# Nanobody replacements against a bacterial DUF4279 domain-containing protein

The starting design is a nanobody (VHH) with no dependable modelled position on its target, a bacterial DUF4279 domain-containing protein. All structures and binding verdicts here come from computation, not experiment.

Target sequence: MDTNEGRVYFALDGDDFDPDEVTKFLGIQPTSVMRKGSKVDGKLPKINSWSVSTENVVNEHIDVFEMATEIINILKPKKNLIIQAKERFNVSPRLEVVLWFSVNEEHSTPAIGFEPETVSFLGEIGAFIDIDTYKH

Starting nanobody: QVQLVESGGGLVQAGGSLRLSCAASGILRSFDIMAWYRQDPGKQRALVARIEIDGSTNYDDSVKGRFTISRDNAKNTVHLQMNSLKPEDTAVYYCNADRYGDRYEYWGQGTQVTVSS

A model of the two together, with the target as the first chain:
Amino acid sequence: MDTNEGRVYFALDGDDFDPDEVTKFLGIQPTSVMRKGSKVDGKLPKINSWSVSTENVVNEHIDVFEMATEIINILKPKKNLIIQAKERFNVSPRLEVVLWFSVNEEHSTPAIGFEPETVSFLGEIGAFIDIDTYKH
Amino acid sequence: QVQLVESGGGLVQAGGSLRLSCAASGILRSFDIMAWYRQDPGKQRALVARIEIDGSTNYDDSVKGRFTISRDNAKNTVHLQMNSLKPEDTAVYYCNADRYGDRYEYWGQGTQVTVSS
Repeated sequence: MDTNEGRVYFALDGDDFDPDEVTKFLGIQPTSVMRKGSKVDGKLPKINSWSVSTENVVNEHIDVFEMATEIINILKPKKNLIIQAKERFNVSPRLEVVLWFSVNEEHSTPAIGFEPETVSFLGEIGAFIDIDTYKH
Repeated sequence: QVQLVESGGGLVQAGGSLRLSCAASGILRSFDIMAWYRQDPGKQRALVARIEIDGSTNYDDSVKGRFTISRDNAKNTVHLQMNSLKPEDTAVYYCNADRYGDRYEYWGQGTQVTVSS
């Protein structure tokens, strides 16, 4: 497929916490959980992870501003609980951007950025941003 | 999707040599660590040799002086030159790659090395 793809997700990462307890504590259903040591296609997770993701978007137009805002809107009502979860579960918060770029020069590149409200929220909860980029 | 693919295993007489190779596919930053492990039936995988991105190496005592690990960072490839092979070197050898701070480490499917006496 030669078009852009992308998603944005929020994750809580830690060495030995129980992701199901995070779900109960935050009251947010995760999109995905990862458990240390589970085998997945030549990968071995080194940590546990609890995450909430946008859908994977396959489109000529990918807008990270909008996808990140979607995630932050899910998280905002639980801001104080997320801050508490860091200490309670010994986890680190992260916002992840995953992008696959089209090799077709006629397709626009994704819009990559974050609204001021997004940056402020991530700062308040102590989350860092990681961006993984790939080409088709 | 990062994949590690081993090659170079096989059957060799005691005293002989083999060169294992492992190529990483997928577009990723260079790995901080690449390594070879071996596994005997019913046991956990054990480190054989490890090489860091700066070229620093570490070897299991049983292979020092006989095995040499090397890497080609431009090709994301790691090699294990295995000299003076002994029957006790018989095992499945696995390629491993990792970056400090990453959520995953990566493993190949394994390649069989059999050393006949």

Numbering is sequential along each chain, without an antibody scheme. Each round alters the nanobody and is compared with the reference, the best design so far.

## Round 1: Y to W at position 104

Y104, in the CDR3 loop, has no established partner. The larger ring leaves predicted binding about level, and the nanobody remains unplaced. The start stays the reference.

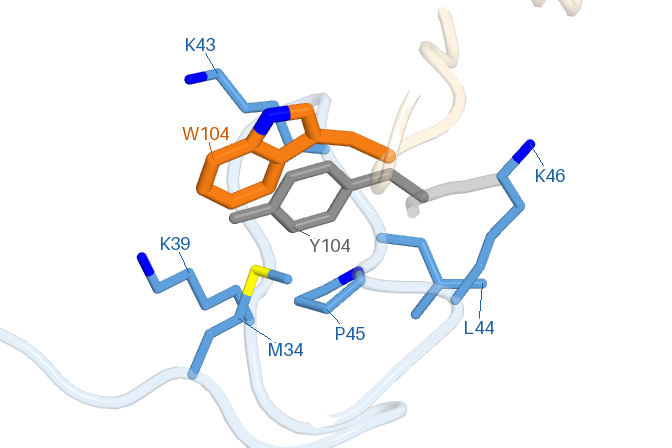
Y to W at position 104 near target M34, K43 and L44, with the old side chain gray, the new one orange and target residues blue. These views use one predicted model apiece and draw its polar contacts as dashes; the discussion ignores those that don't recur across predictions.

## Round 2: S to I at position 30, Y to K at 100, G to A at 101

S30 in CDR1 and Y100 and G101 in CDR3 have no defined contacts. The variant ranks lower and is dropped. It still lacks a reliable pose, so contacts cannot explain why.

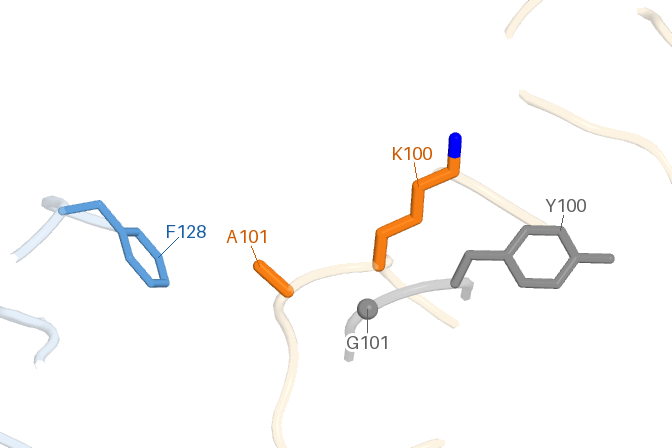
Y to K at position 100 and G to A at 101, with target F128.

## Round 3: R to Y at position 99, R to M at 103, Y to W at 104

These CDR3 residues also lack known partners. Computed binding goes down. Trading positive charges for greasier side chains yields no settled interface, and the reference stands.

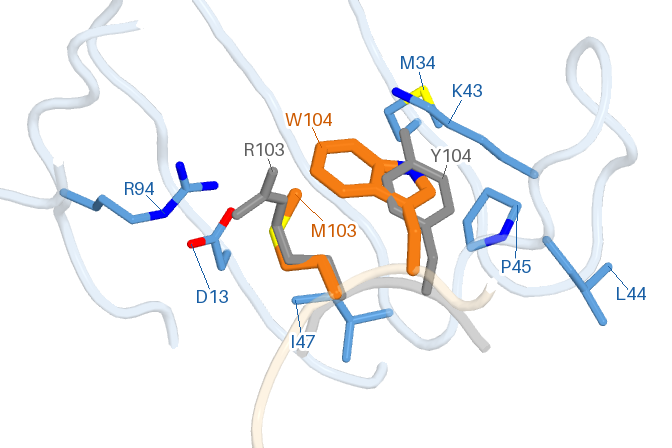
R to M at position 103 and Y to W at 104, with target D13, M34 and I47.

## Round 4: D to S at position 98, Y to F at 104, Y to W at 106

An acid and two rings in CDR3 change, none with assigned contacts. The predicted effect is negative, the placement stays uncertain, and the set is discarded.

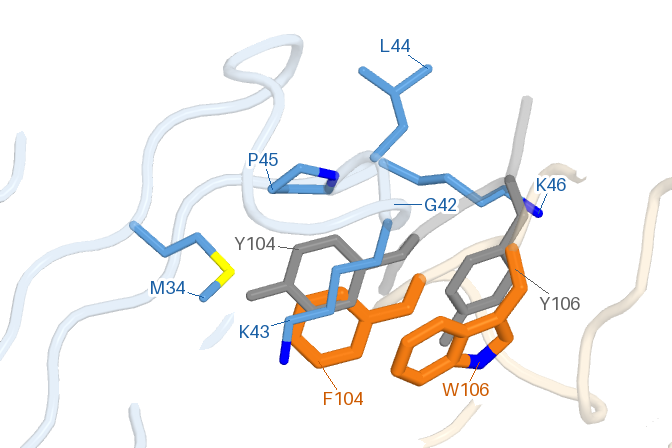
Y to F at position 104 and Y to W at 106, with target K43, L44 and K46.

## Round 5: I to L at position 27, D to L at 98, Y to F at 104

I27 in CDR1, like D98 and Y104, has no fixed partner. This variant is expected to be a weaker binder and is not kept. It shares F104 and the loss of D98 with round 4, but neither can be blamed alone.

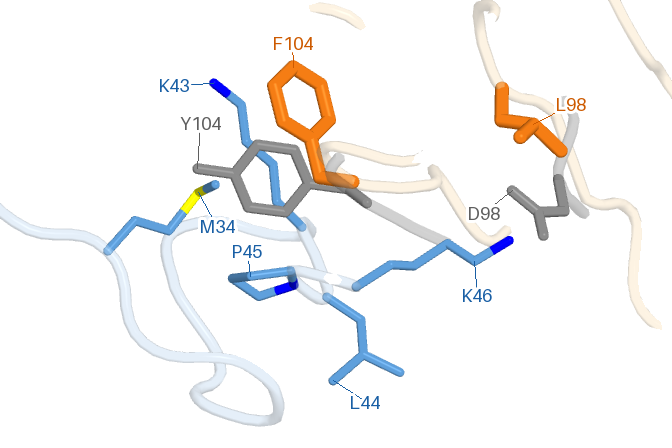
D to L at position 98 and Y to F at 104, with target K43, L44 and K46.

## Round 6: R to N at position 29

R29 in CDR1 has no identifiable contact. Predicted binding hardly moves. The neutral amide leaves the pose unresolved, and the reference is unchanged.

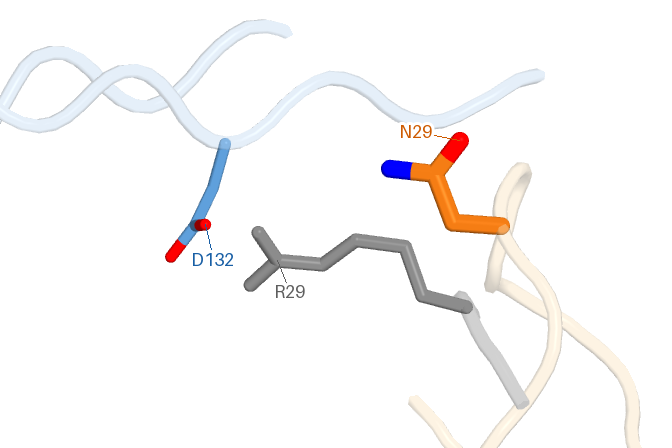
R to N at position 29, with target D132.

## Round 7: G to M at position 26, G to I at 101, R to I at 103

G26 in CDR1 and G101 and R103 in CDR3 start without defined contacts. The combination is predicted to strengthen binding greatly and becomes the reference.

The nanobody now docks. M26 rests against target W100 and H136, and I101 against target F128 and D130. I103 meets target D13, M34 and I47 and forms a backbone hydrogen bond with target K46. Nonpolar side chains probably supply anchors that glycine and arginine could not, though their individual shares are unknown.

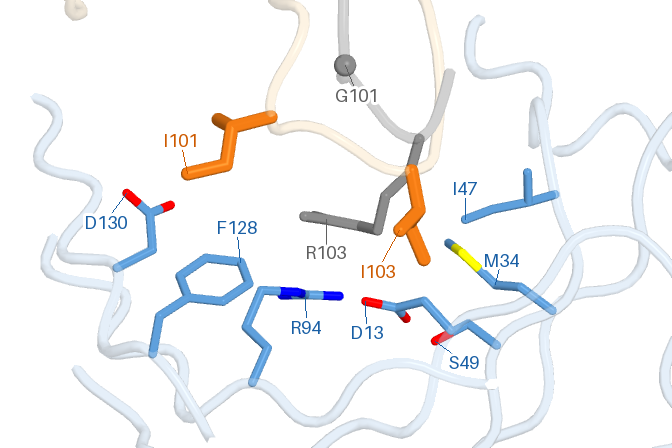
G to I at position 101 and R to I at 103, with target M34, I47, F128 and D130.

## Round 8: I to D at position 27

I27 lies against target K135, and their backbones are hydrogen bonded. Computed binding falls steeply and the pose dissolves, so I27 stays. Although an acid might pair with lysine, this spot seems to favor nonpolar contact.

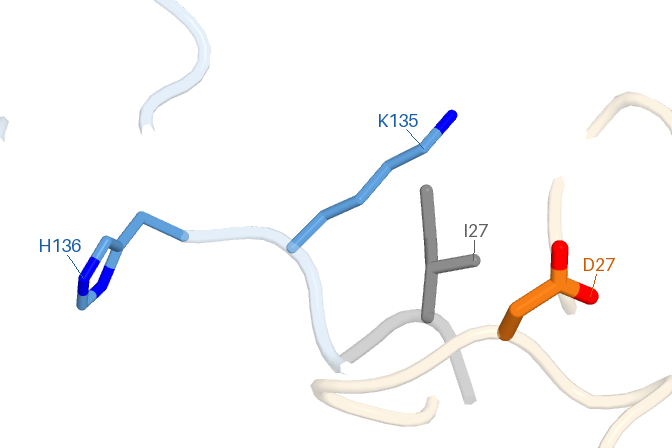
I to D at position 27, with target K135 and H136.

## Round 9: D to Q at position 102, I to D at 103, Y to N at 106

D102 hydrogen bonds to target K46 through backbone and sits near the like charges of target D130 and D132. I103 holds its round 7 contacts, and Y106 leans on target K43.

The variant ranks far lower, loses its placement and is dropped. Putting an acid beside target D13 and removing nonpolar surface may outweigh any relief of repulsion at 102.

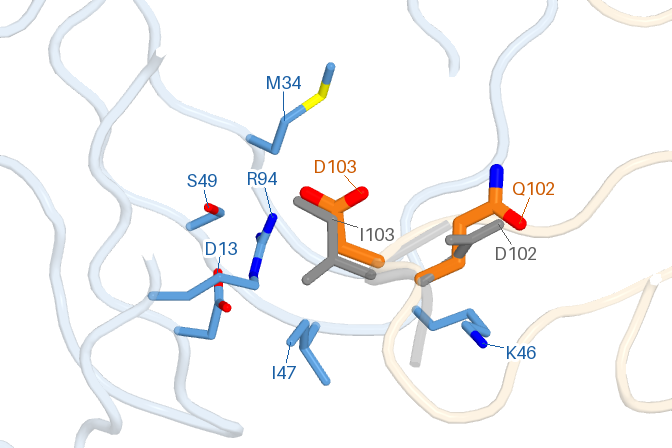
D to Q at position 102 and I to D at 103, with target D13, K46 and I47.

## Round 10: L to N at position 28, D to S at 98, Y to E at 100

L28 contacts target Y134, D98 forms a salt bridge with target K46, and Y100 only grazes that lysine. The predicted effect is strongly negative, and the reference stands. No dependable pose survives, plausibly because a hydrophobic contact and a charge pair disappear together.

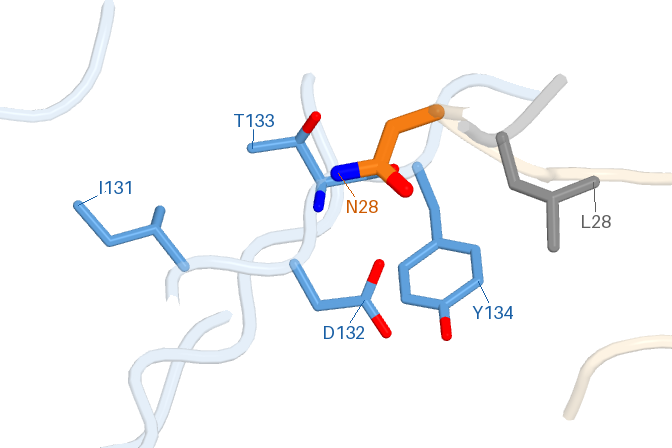
L to N at position 28, overlaid on the earlier design's pose, with target T133 and Y134.

## Round 11: I to T at position 101

I101 sits against target F128 and D130. The replacement is predicted to weaken binding sharply and is rejected.

T101 loses target F128 and just brushes D130, while CDR1 contacts rearrange. Threonine is branched like isoleucine but smaller and polar, so it probably covers the aromatic ring poorly.

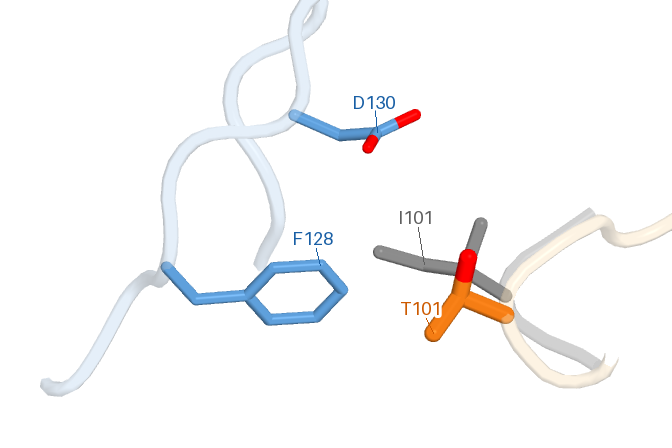
I to T at position 101, with target F128 and D130.

## Round 12: L to Y at position 28, D to Q at 102, E to L at 105

L28 touches target Y134, and D102 bonds to target K46. E105 lies along target L44 and K46, pairing backbones with L44.

A much weaker binder is expected, and the set is discarded. The pose is lost, perhaps through crowding at 28 or removal of acids near target K46.

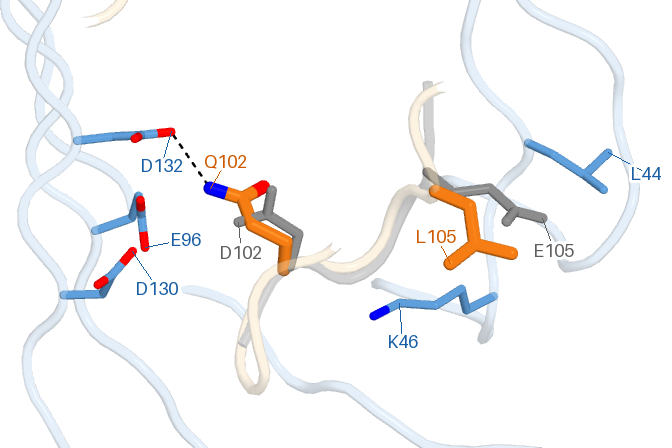
D to Q at position 102 and E to L at 105, with target L44, K46 and D130.

## Round 13: R to N at position 29, Y to R at 100, Y to W at 104

R29 forms salt bridges with target D130 and D132 and bonds to the backbone of target I131. Y100 skims target K46, while Y104 contacts target M34 and K43. Computed binding goes up, making this the reference.

N29 hydrogen bonds to target T133 and to the backbones of I131 and T133. W104 keeps target K43, R100 has no lasting partner, and binder V2 gains target W100. The short amide may suit the exposed strand backbone, but credit cannot be divided. N29 and W104 each made little difference in the undocked start, so context may matter.

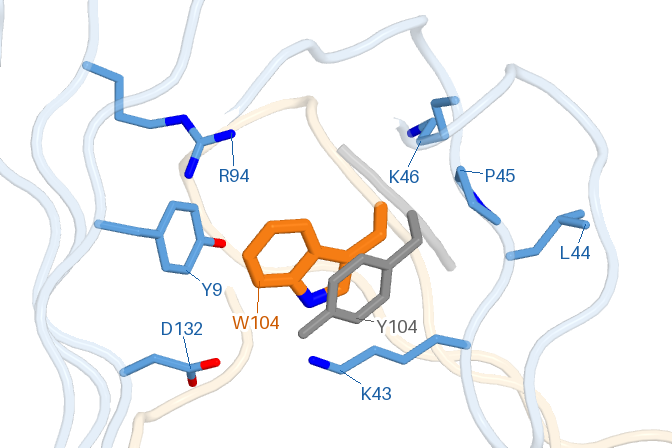
Y to W at position 104, with target K43, K46 and D132.

## Round 14: F to L at position 31

F31 in CDR1 makes no persistent target contact. The variant ranks higher and is carried forward.

L31 has no steady partner either. Elsewhere, W104 gains target E96 and D132, Y106 gains target Y134, and W107 loses a backbone bond to target G42. The benefit is probably indirect, with the smaller side chain letting the loops settle differently.

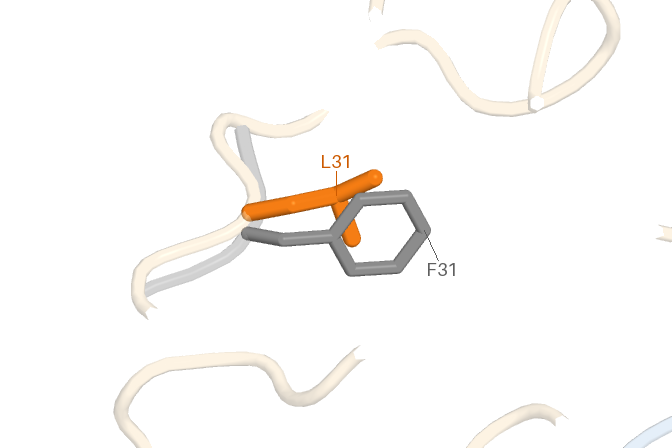
F to L at position 31, with no target residue near enough to draw.

## Round 15: R to T at position 99

R99 forms salt bridges with target D130 and D132 and bonds to the backbone of target I131. The predicted effect is negative, so R99 stays.

T99 has no stable contact, and the contacts just gained by W104 and Y106 vanish. Threonine likely lacks the reach and charge these acids call for.

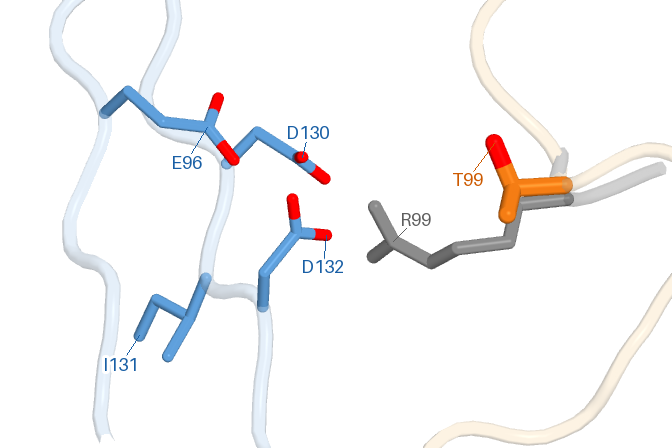
R to T at position 99, with target D130, I131 and D132.

## Round 16: R to F at position 99

The same arginine is engaged with target D130, I131 and D132. Computed binding drops heavily, the pose becomes unreliable, and the reference holds. Bulk evidently cannot stand in for charge, and a ring may shield the acids from water without compensating them.

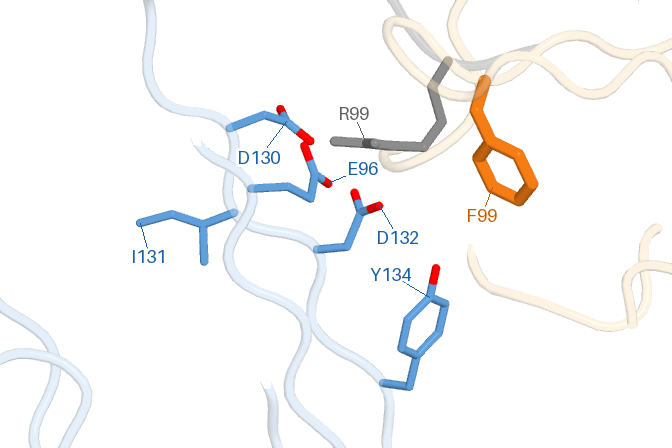
R to F at position 99, with target E96, D130 and D132.

## Round 17: I to V at position 101, E to Y at 105, Y to V at 106

I101 contacts target F128 and D130, and E105 contacts target L44 and K46. Y106 touches target K43 and Y134, hydrogen bonding to the latter. The variant ranks far lower and is not kept.

V101 and Y105 retain their partners, but V106 has none, and binder V2 loses target W100 and Y134. The missing ring at 106 is a plausible cause, though not an isolated one.

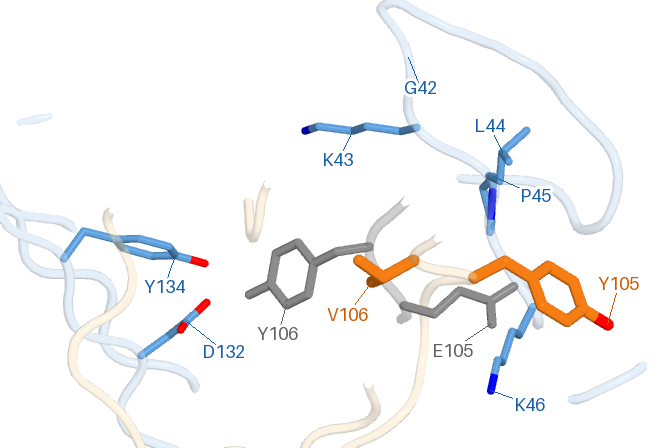
E to Y at position 105 and Y to V at 106, with target K43, L44, K46 and Y134.

## What the predictions favor

The best design is that of round 14, which includes the replacements from rounds 7 and 13. It ranks far above the start and has a confidently modelled interface.

Final nanobody: QVQLVESGGGLVQAGGSLRLSCAASMILNSLDIMAWYRQDPGKQRALVARIEIDGSTNYDDSVKGRFTISRDNAKNTVHLQMNSLKPEDTAVYYCNADRRIDIWEYWGQGTQVTVSS

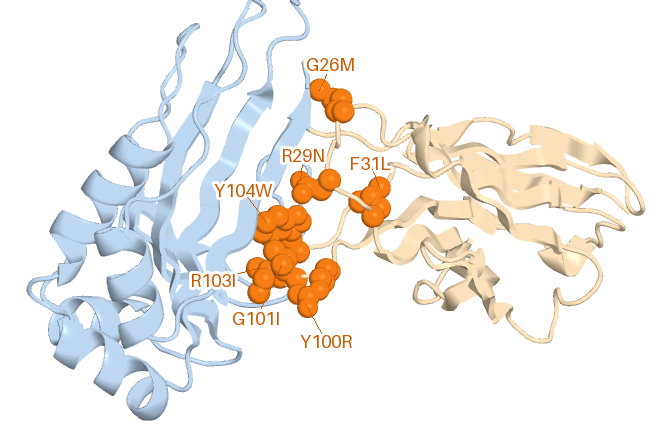
The final complex, with the target pale blue, the nanobody pale orange and side chains that differ from the start as orange spheres.

The predictions favor nonpolar binder residues at 26 to 28 against target W100, F101 and Y134, with N29 bonding along the strand at target I131 and T133. In CDR3, they favor I101 on target F128, I103 against target I47 and R94, and rings at 104 and 106 beside target K43. Leucine is preferred to phenylalanine at 31, apparently indirectly.

Binder R99 answers the acidic target pair D130 and D132, while binder D98 and D102 pair with target K46. The backbones of binder 103 and 105 bond to the target loop at K46 and L44.

The clearest things to avoid are an acid at 27, a small polar residue at 101 and loss of the arginine at 99. Combined replacements also caution against polar residues at 28 and 103, removing the CDR3 acids and shrinking Y106.